# Side chains at a minibinder's interface with a Bacillaceae lipoprotein

The target is a small peptidoglycan-associated lipoprotein from Bacillaceae. The site of interest is mostly helical, with neighbouring strand and loop residues, and mixes hydrophobic side chains with polar and charged ones.

Target sequence: MKSLSFVFVATFLFLTASCNPVNDSDQLELNKDIKQVVFFSDDENYKQEASYYDAIIELKKEYPAEFDKIVVISAANANRYYDLFKVKQFPAILVVHQDQVLANVNGNVTKDQIIEPLSAVLNNE

The binder is a 91-residue minibinder that meets this site mainly through its second and fourth helices.

Starting binder sequence: SRTKEILRKMFKEFRELAKDNPELLERIDRLEKFVLENAADVAPELEQYLKQLKAEAAKESDPKKKAEIALRYIIKVIKLIVANPHKKANQ

Backbone model:
């Protein structure tokens, strides 16, 4: 059984090195004025993540502003955010606006099963 | 740029690992385009990944396991790029 502590350390280093500091450090305050994309990644499920990255790549072409502010959270840290996002299965991608989850796609899904619901909520001018 | 040089080396390794998997090779081509167009200043992280990739690849001879190594590291690279989007200040 893999150690959650090891995954936690590796994920922390990855996030620190690869992400812009979240606004005002690590408080994960979402900008209530725009729709924000939150992706919960899980290194242990990398094959299931492929469809999510395929979807992100396509969606970024249509919604660059929302995907420029994408927040990536490791599954090892997801329990800290359960009350906020109610995510139980990983990987997962959400669209959040004004502290409300507008879309939630999780688990083993296809690219189109991600794009369709996210596009529906992002297509609001 | 240094990031793009490292990425080209990584994608050369990915193609060598995936040489017996045409579907993965086609995916690698699409992913390389995305990664190069969206590359951010993450060269130190990519250097670490490249070293790890080469070490794992050197230990493996089974074509299916080689393709799995390639896929895993491709996902690591894409995750790094997606999690570090272009800043409005020039990158």
């Amino acid at each position: 059984m893999k150690s959650l502590s090891f995954v936690f350390v590796a994920t922390f280093l990855f996030l620190t090195a690869s992400c812009n500091p979240v606004n005002d450090s690590d408080q994960l305050e979402l900008n209530k004025d725009i729709k924000q994309v939150v992706f919960f990644s899980d290194d242990e499920n990398y094959k299931q993540e492929a469809s999510y990255y395929d979807a992100i790549i396509e969606l970024k072409k249509e919604y660059p502003a929302e995907f420029d502010k994408i927040v990536v959270i490791s599954a090892a840290n997801a329990n800290r955010y359960y009350d906020l996002f109610k995510v139980k299965q990983f990987p997962a991608i959400l669209v959040v606006h004004q502290d409300q989850v507008l879309a939630n796609v999780n688990g083993n899904v296809t690219k189109d099963q991600i794009i369709e619901p996210l596009s529906a909520v992002l297509n609001n001018e | 740029s240094r990031t793009k040089e490292i990425l080209r080396k990584m994608f050369k390794e990915f193609r060598e690992l995936a040489k017996d998997n045409p579907e993965l090779l086609e995916r690698i081509d699409r992913l390389e385009k995305f990664v190069l167009e969206n590359a951010a200043d993450v060269a130190p992280e990519l250097e670490q990944y490249l070293k790890q990739l080469k070490a794992e690849a050197a230990k493996e001879s089974d074509p299916k396991k080689k393709a799995e190594i390639a896929l895993r590291y491709i996902i690591k690279v894409i995750k790094l790029i997606v999690a570090n989007p272009h800043k409005k200040a020039n990158q």

The structures are computed rather than measured, and so is every effect on binding, which reflects how a structure prediction model scores the interface. Each candidate is built on the best design so far, called the reference, and compared with it. Substitutions are always in the binder.

## The fourth helix and its surroundings

The first candidate is Ala83→Ile/Lys87→His. In the starting design, Ala83 on the fourth helix rests against target Val72, while Lys87 on the fifth has no lasting contact with the target. The candidate is comparable by the score, so the reference stays. Ile83 reaches target Phe39 and Tyr53 as well as Val72, and the binder shifts on the site. Touching more of the target does not by itself improve predicted binding.

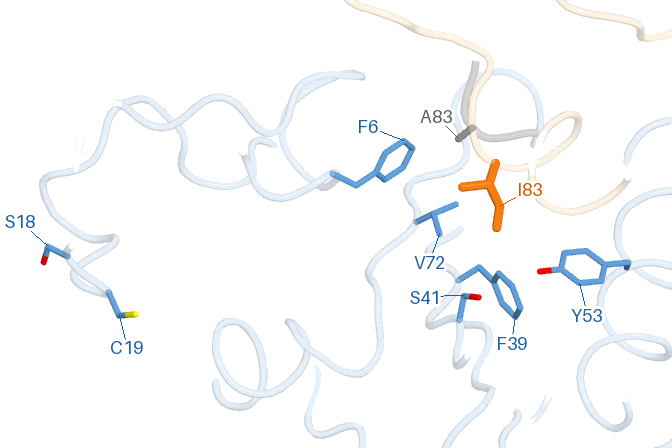
Ala83→Ile near target Phe39, Tyr53 and Val72, with the old side chain in gray, the new one in orange and target residues in blue. Dashes in these pictures mark polar contacts in a single prediction; some don't hold up in repeat predictions, and the text doesn't count them.

Leu71→Phe changes a residue earlier in the fourth helix that leans on target Tyr46. This candidate is far superior by the score and becomes the reference. Phe71 keeps the Tyr46 contact and extends to target Lys47 and Ala50. Its broad ring probably covers this surface more fully than leucine can: alanine's small side chain leaves room, and lysine offers a nonpolar stalk to lie against.

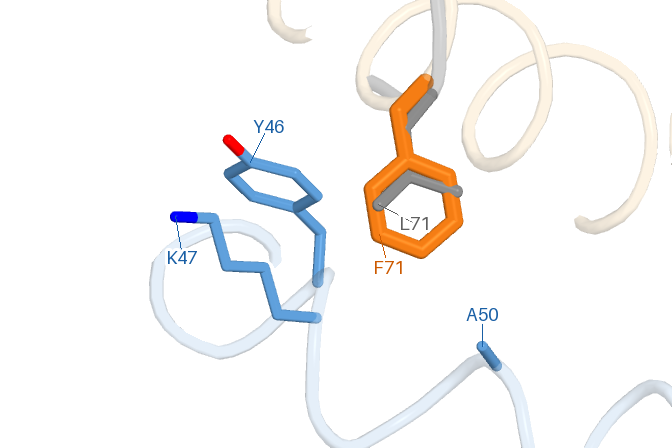
Leu71→Phe with target Tyr46, Lys47 and Ala50.

With Phe71 carried forward, Lys79→Glu reverses a charge on the same helix. Lys79 forms a salt bridge with target Asp43, hydrogen-bonds to target Ser41, and lies against that serine and target Tyr53. By the score, the result is far inferior. The model cannot place the binder reliably, so there are no new contacts to interpret. A likely cause is that glutamate repels Asp43 where lysine attracts it.

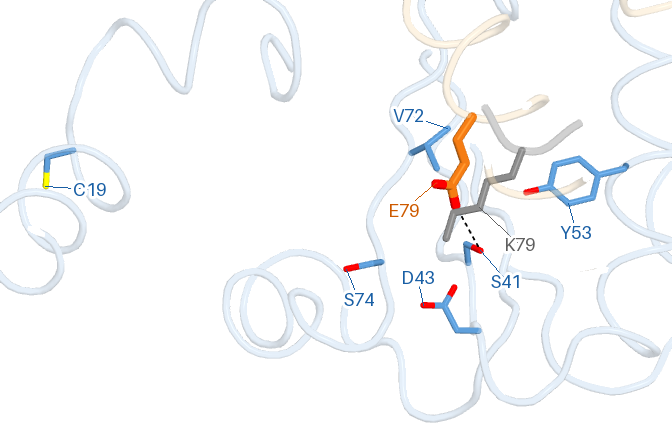
Lys79→Glu among target Ser41, Asp43, Tyr53 and Ser74.

Arg72→Lys alters a fourth-helix residue that sits against target Tyr46. The candidate scores about level with the reference and is not kept. Lys72 still meets Tyr46, although the salt bridge from binder Glu68 to target Lys47 disappears. Either long, positively charged side chain seems able to serve beside this ring.

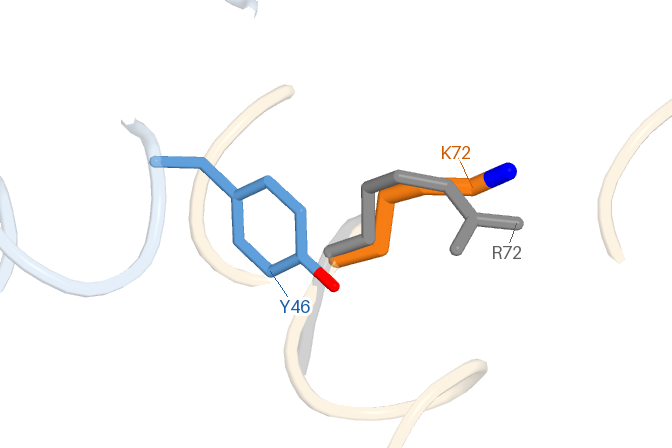
Arg72→Lys beside target Tyr46.

Near the end of the fourth helix, Val82→Asn replaces a side chain nestled among target Tyr53, Ile56 and Ile70. This one is far inferior by the score, and no dependable binding arrangement emerges. Asparagine's amide would probably have to give up water in this hydrophobic patch without finding good hydrogen-bond partners in return.

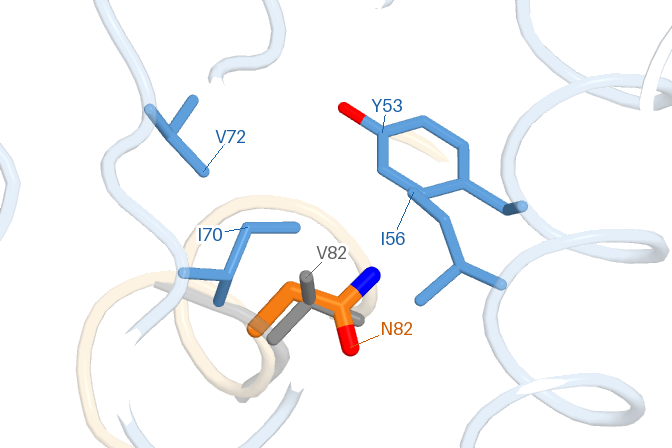
Val82→Asn laid onto the reference's pose, with target Tyr53, Ile56, Ile70 and Val72.

Arg72→Val returns to the binder arginine that touches target Tyr46. The score rates it inferior. The valine still touches Tyr46, and binder Lys76 now contacts and hydrogen-bonds to that tyrosine. However, binder Phe71 loses its packing with Tyr46, as does binder Lys79 with target Ser41. A short, branched, uncharged residue here may unsettle its neighbours in a way that lysine does not.

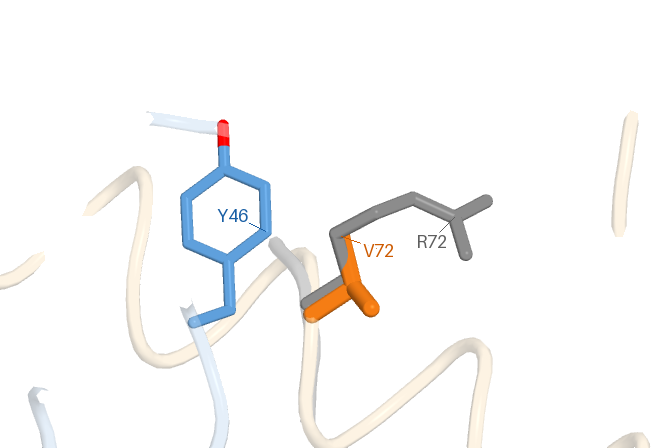
Arg72→Val beside target Tyr46.

Glu68→Asp/Ala83→Leu changes widely separated parts of the fourth helix. Glu68 pairs with target Lys47, and Ala83 touches target Val72. Together the substitutions are far inferior by the score. Both new residues keep those partners, but the binder moves: its Ile75, Lys79 and Val82 lose packing against target Tyr53, Ser41 and Ile70, respectively. The shorter acid could pull the helix out of place, or the larger leucine could push it; this candidate cannot tell us which.

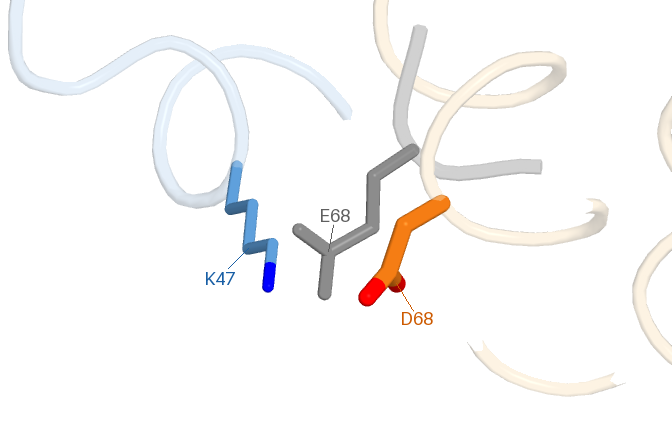
Glu68→Asp opposite target Lys47.

## Along the target helix from Tyr46 to Lys60

In Val82→Leu/Lys87→Gln, the valine being replaced contacts target Tyr53, Ile56 and Ile70, while the lysine has no persistent partner. The pair proves inferior by the score. Leu82 retains Tyr53 and Ile56 but loses Ile70, and Gln87 remains unengaged. Binder Ile75 also parts from target Ala50, and binder Ala83 from target Val72. Leucine is the likelier cause, suggesting that shape matters here as well as hydrophobicity, though it is not tested alone.

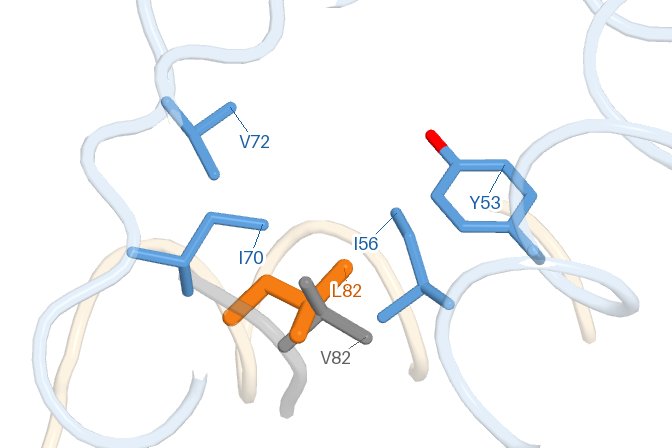
Val82→Leu with target Tyr53, Ile56, Ile70 and Val72.

Phe34→Trp/Ala83→Ser involves the binder's second helix, where Phe34 lies on target Ile57, along with the alanine next to target Val72. This candidate is inferior by the score. Both replacements keep their partners, and binder Asn38 gains a hydrogen bond to target Lys60, but binder Val82 loses target Ile56. The bulkier ring or the polar serine may disturb the hydrophobic fit, and their effects cannot be separated.

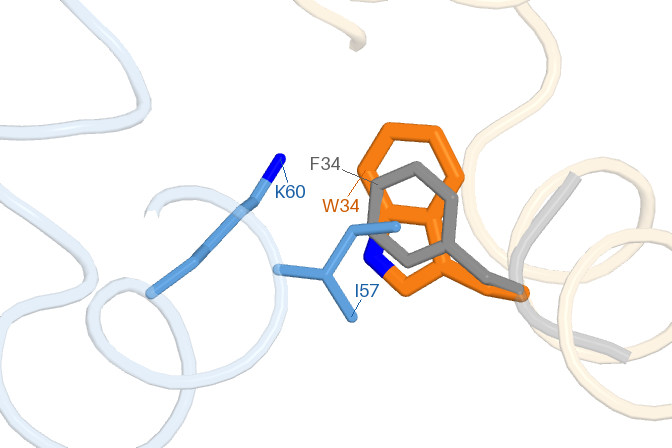
Phe34→Trp near target Ile57 and Lys60.

Val82→Tyr puts an aromatic ring where valine meets target Tyr53, Ile56 and Ile70. The score places it far below the reference, and the prediction settles on no trustworthy complex. Tyrosine is probably too large for the space. Taken with asparagine and leucine, it points to a preference for a compact, nonpolar side chain.

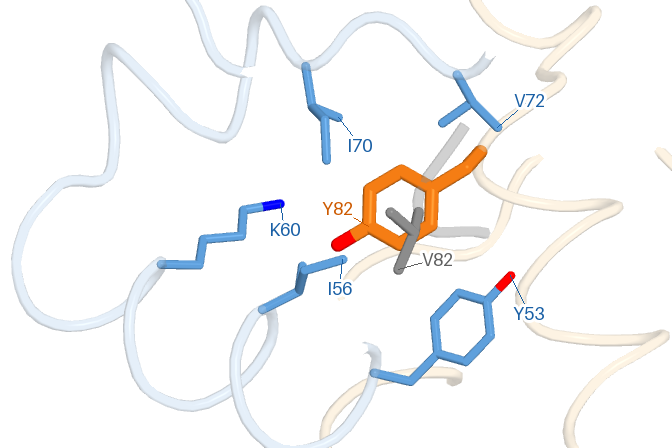
Val82→Tyr among target Tyr53, Ile56, Lys60 and Ile70.

Arg27→Tyr/Ala83→Val replaces a second-helix arginine that forms a salt bridge with target Asp54, together with the alanine against target Val72. By the score, the combination is far inferior. Tyr27 only grazes target Ala50 and Asp54, while Val83 stays on Val72. The binder shifts, and its Phe71, Lys79 and Pro85 lose packing with target Tyr46, Ser41 and Asp68, respectively. Losing the charge pair is a plausible cause, although the valine may contribute.

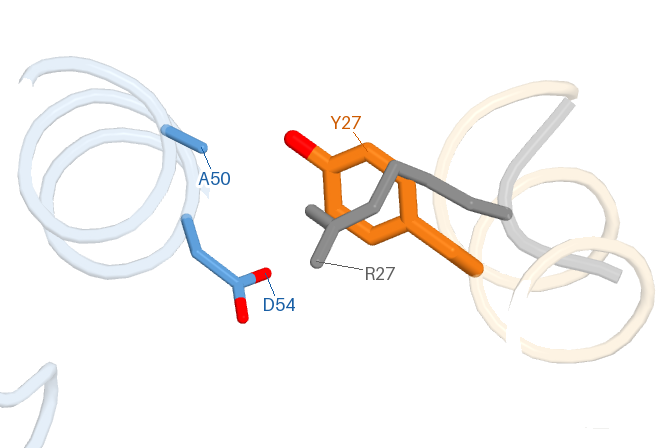
Arg27→Tyr near target Ala50 and Asp54.

Ile78→Val removes one carbon from a fourth-helix side chain resting on target Tyr53. The candidate is superior by the score and becomes the reference, now carrying Phe71 and Val78. Valine touches the same tyrosine, so the contacts do not explain the gain.

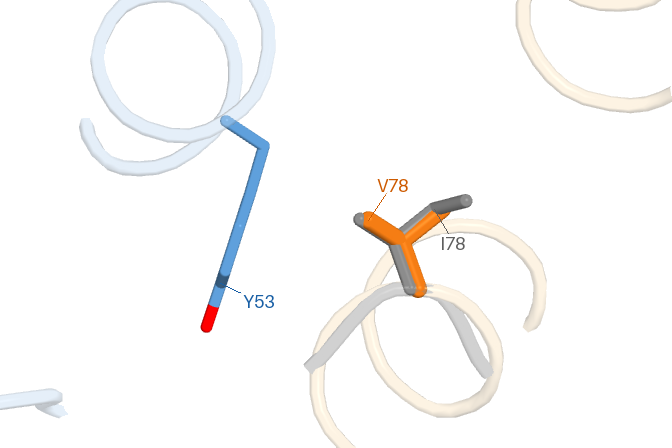
Ile78→Val against target Tyr53.

## The polar rim and adjoining strands

Asn38→Leu/Val82→Thr changes a second-helix asparagine that only brushes target Lys60 in this reference, and the valine among target Tyr53, Ile56 and Ile70. The outcome is far inferior by the score, with the binder's placement left uncertain. Threonine is shaped much like valine but brings a hydroxyl into the hydrophobic patch. That would fit the result for Val82→Asn, but Leu38 could also be responsible.

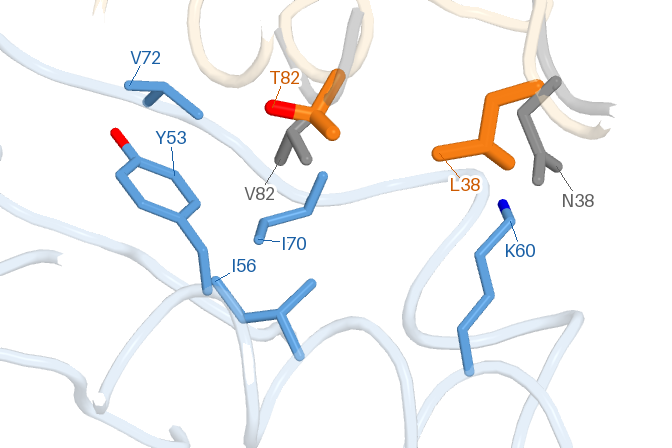
Asn38→Leu/Val82→Thr laid onto the reference's pose, with target Tyr53, Ile56, Lys60 and Ile70.

Asn38→Phe/Glu68→Lys alters the same light contact with target Lys60, plus the glutamate paired with target Lys47. It is far inferior by the score and yields no reliable docking. Lys68 would probably repel Lys47. Yet both candidates with a hydrophobic residue at binder position 38 fare badly, so the charge reversal cannot be singled out.

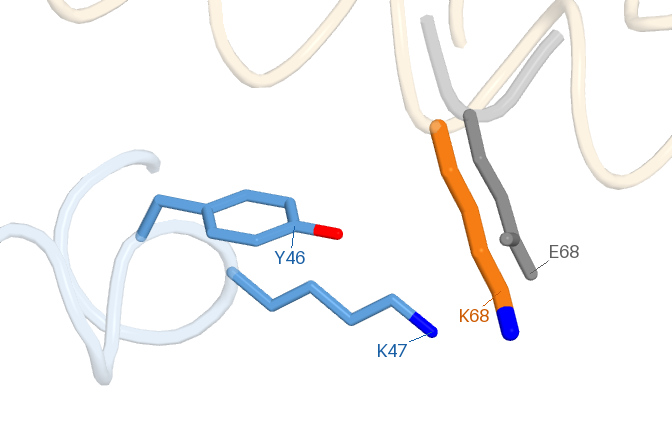
Glu68→Lys near target Tyr46 and Lys47.

Lys79→Glu now appears in the Val78 background, where the lysine still engages target Ser41, Asp43 and Tyr53. Once more it is far inferior by the score, and the model finds no convincing way to seat the binder. The repeat supports the inference that a negative charge is unwelcome beside Asp43.

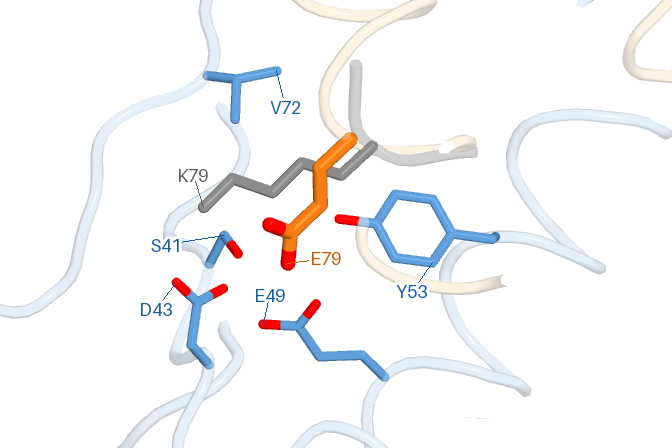
Lys79→Glu laid onto the reference's pose, with target Ser41, Asp43, Glu49 and Tyr53.

Arg72→Lys is also applied to this reference, whose arginine still rests on target Tyr46. The score is essentially unchanged, and arginine stays. Lysine preserves the contact, presumably because its long chain can lie along the ring in much the same way.

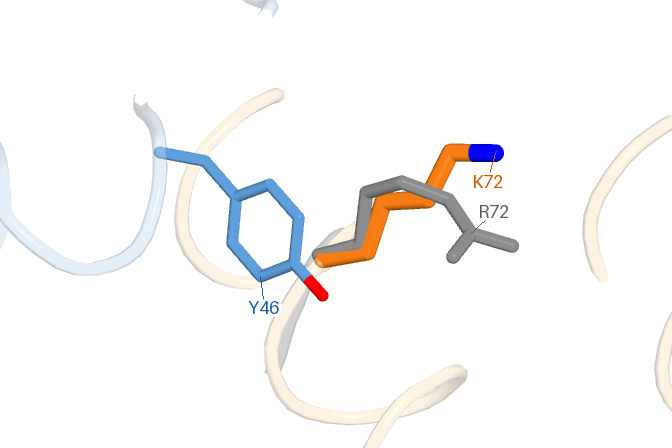
Arg72→Lys with target Tyr46.

Ala83→Met changes only the alanine touching target Val72. The candidate comes out inferior by the score. Met83 keeps that contact, but binder Val82 loses target Ile56, and binder His86 loses a hydrogen bond to the backbone of target Asp68. Accommodating methionine's long chain may displace this end of the helix. Bulk alone is an incomplete explanation, since isoleucine here, alongside His87, is tolerated in the starting design.

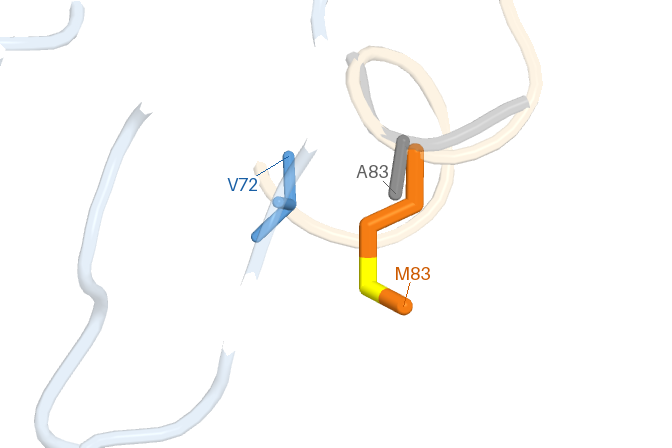
Ala83→Met beside target Val72.

## The face shared by the second and fourth helices

Leu31→Tyr/Val78→Met changes both binder helices. Leu31, on the second, makes only glancing contact with target Asp54 and Ile57, while Val78 rests on target Tyr53. The pair is superior by the score and becomes the reference. Tyr31 lies against Ile57 and hydrogen-bonds to Asp54 and to the backbone of target Ala50, while Met78 spans Tyr53 and Ile57.

Elsewhere, binder Phe34 gains packing with target Lys60, and binder Asn38 a hydrogen bond to it. Binder Lys79 gains a hydrogen bond to target Ser74 but leaves Tyr53, and binder His86 loses its bond to the backbone of target Asp68. Tyrosine plausibly suits a spot where polar and nonpolar groups adjoin, and flexible methionine may fill space beside it, but neither can be credited alone.

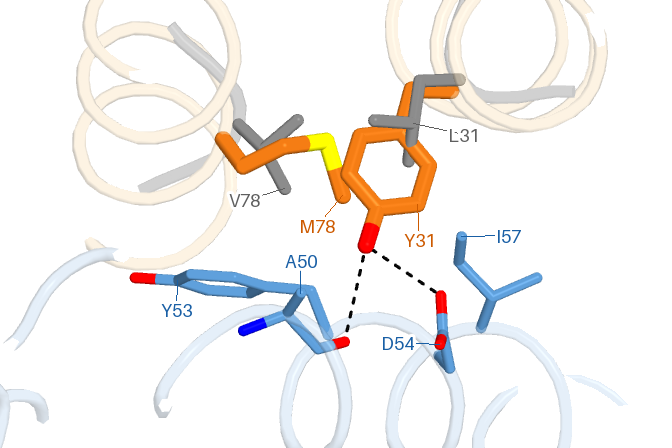
Leu31→Tyr/Val78→Met with target Ala50, Tyr53, Asp54 and Ile57.

With Tyr31 and Met78 in place, Arg72→Lys again replaces the arginine against target Tyr46. The candidate is on a par with the reference by the score and is not adopted. Lys72 keeps the same contact, suggesting that the two residues are nearly interchangeable here.

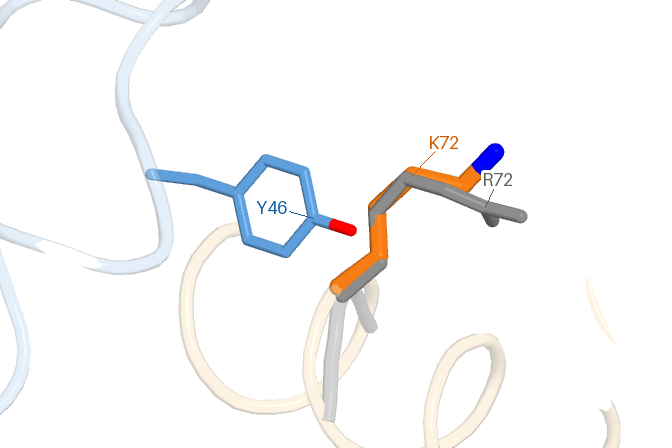
Arg72→Lys next to target Tyr46.

## The interface as a whole

The best design in the series carries Leu31→Tyr/Leu71→Phe/Ile78→Met relative to the start. It is far superior to the starting design by the score, and its interface is predicted with confidence.

Final binder sequence: SRTKEILRKMFKEFRELAKDNPELLERIDRYEKFVLENAADVAPELEQYLKQLKAEAAKESDPKKKAEIAFRYIIKVMKLIVANPHKKANQ

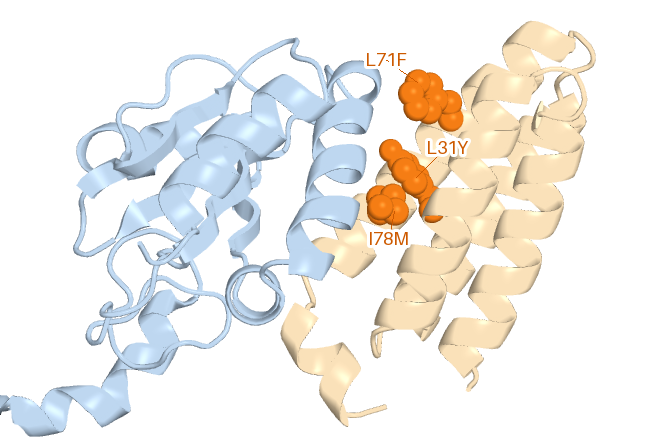
The whole final complex, with the target in pale blue, the binder in pale orange and the side chains that differ from the start as orange spheres.

The predictions favor a hydrophobic stripe along the binder's fourth helix: an aromatic ring at position 71 over target Tyr46, Lys47 and Ala50, nonpolar residues at 75 and 78 against target Tyr53, and a compact valine at 82 among target Tyr53, Ile56 and Ile70. Ile75 is never varied, so its role rests on contacts alone. On the second helix, Tyr31 is favored in combination with Met78, and both join Phe34 in covering target Ile57.

Around this core, the predictions favor complementary charges, most clearly binder Lys79 beside target Asp43, with binder Arg27 and Arg30 also pairing with target Asp54. Binder position 72 accepts arginine or lysine.

The changes to avoid for predicted binding are an acid at binder position 79, a polar or bulky residue at 82, valine at 72 and methionine at 83, where no candidate improves on alanine. Replacing binder Arg27, Phe34, Asn38 or Glu68 also calls for caution, although that evidence comes only from paired substitutions.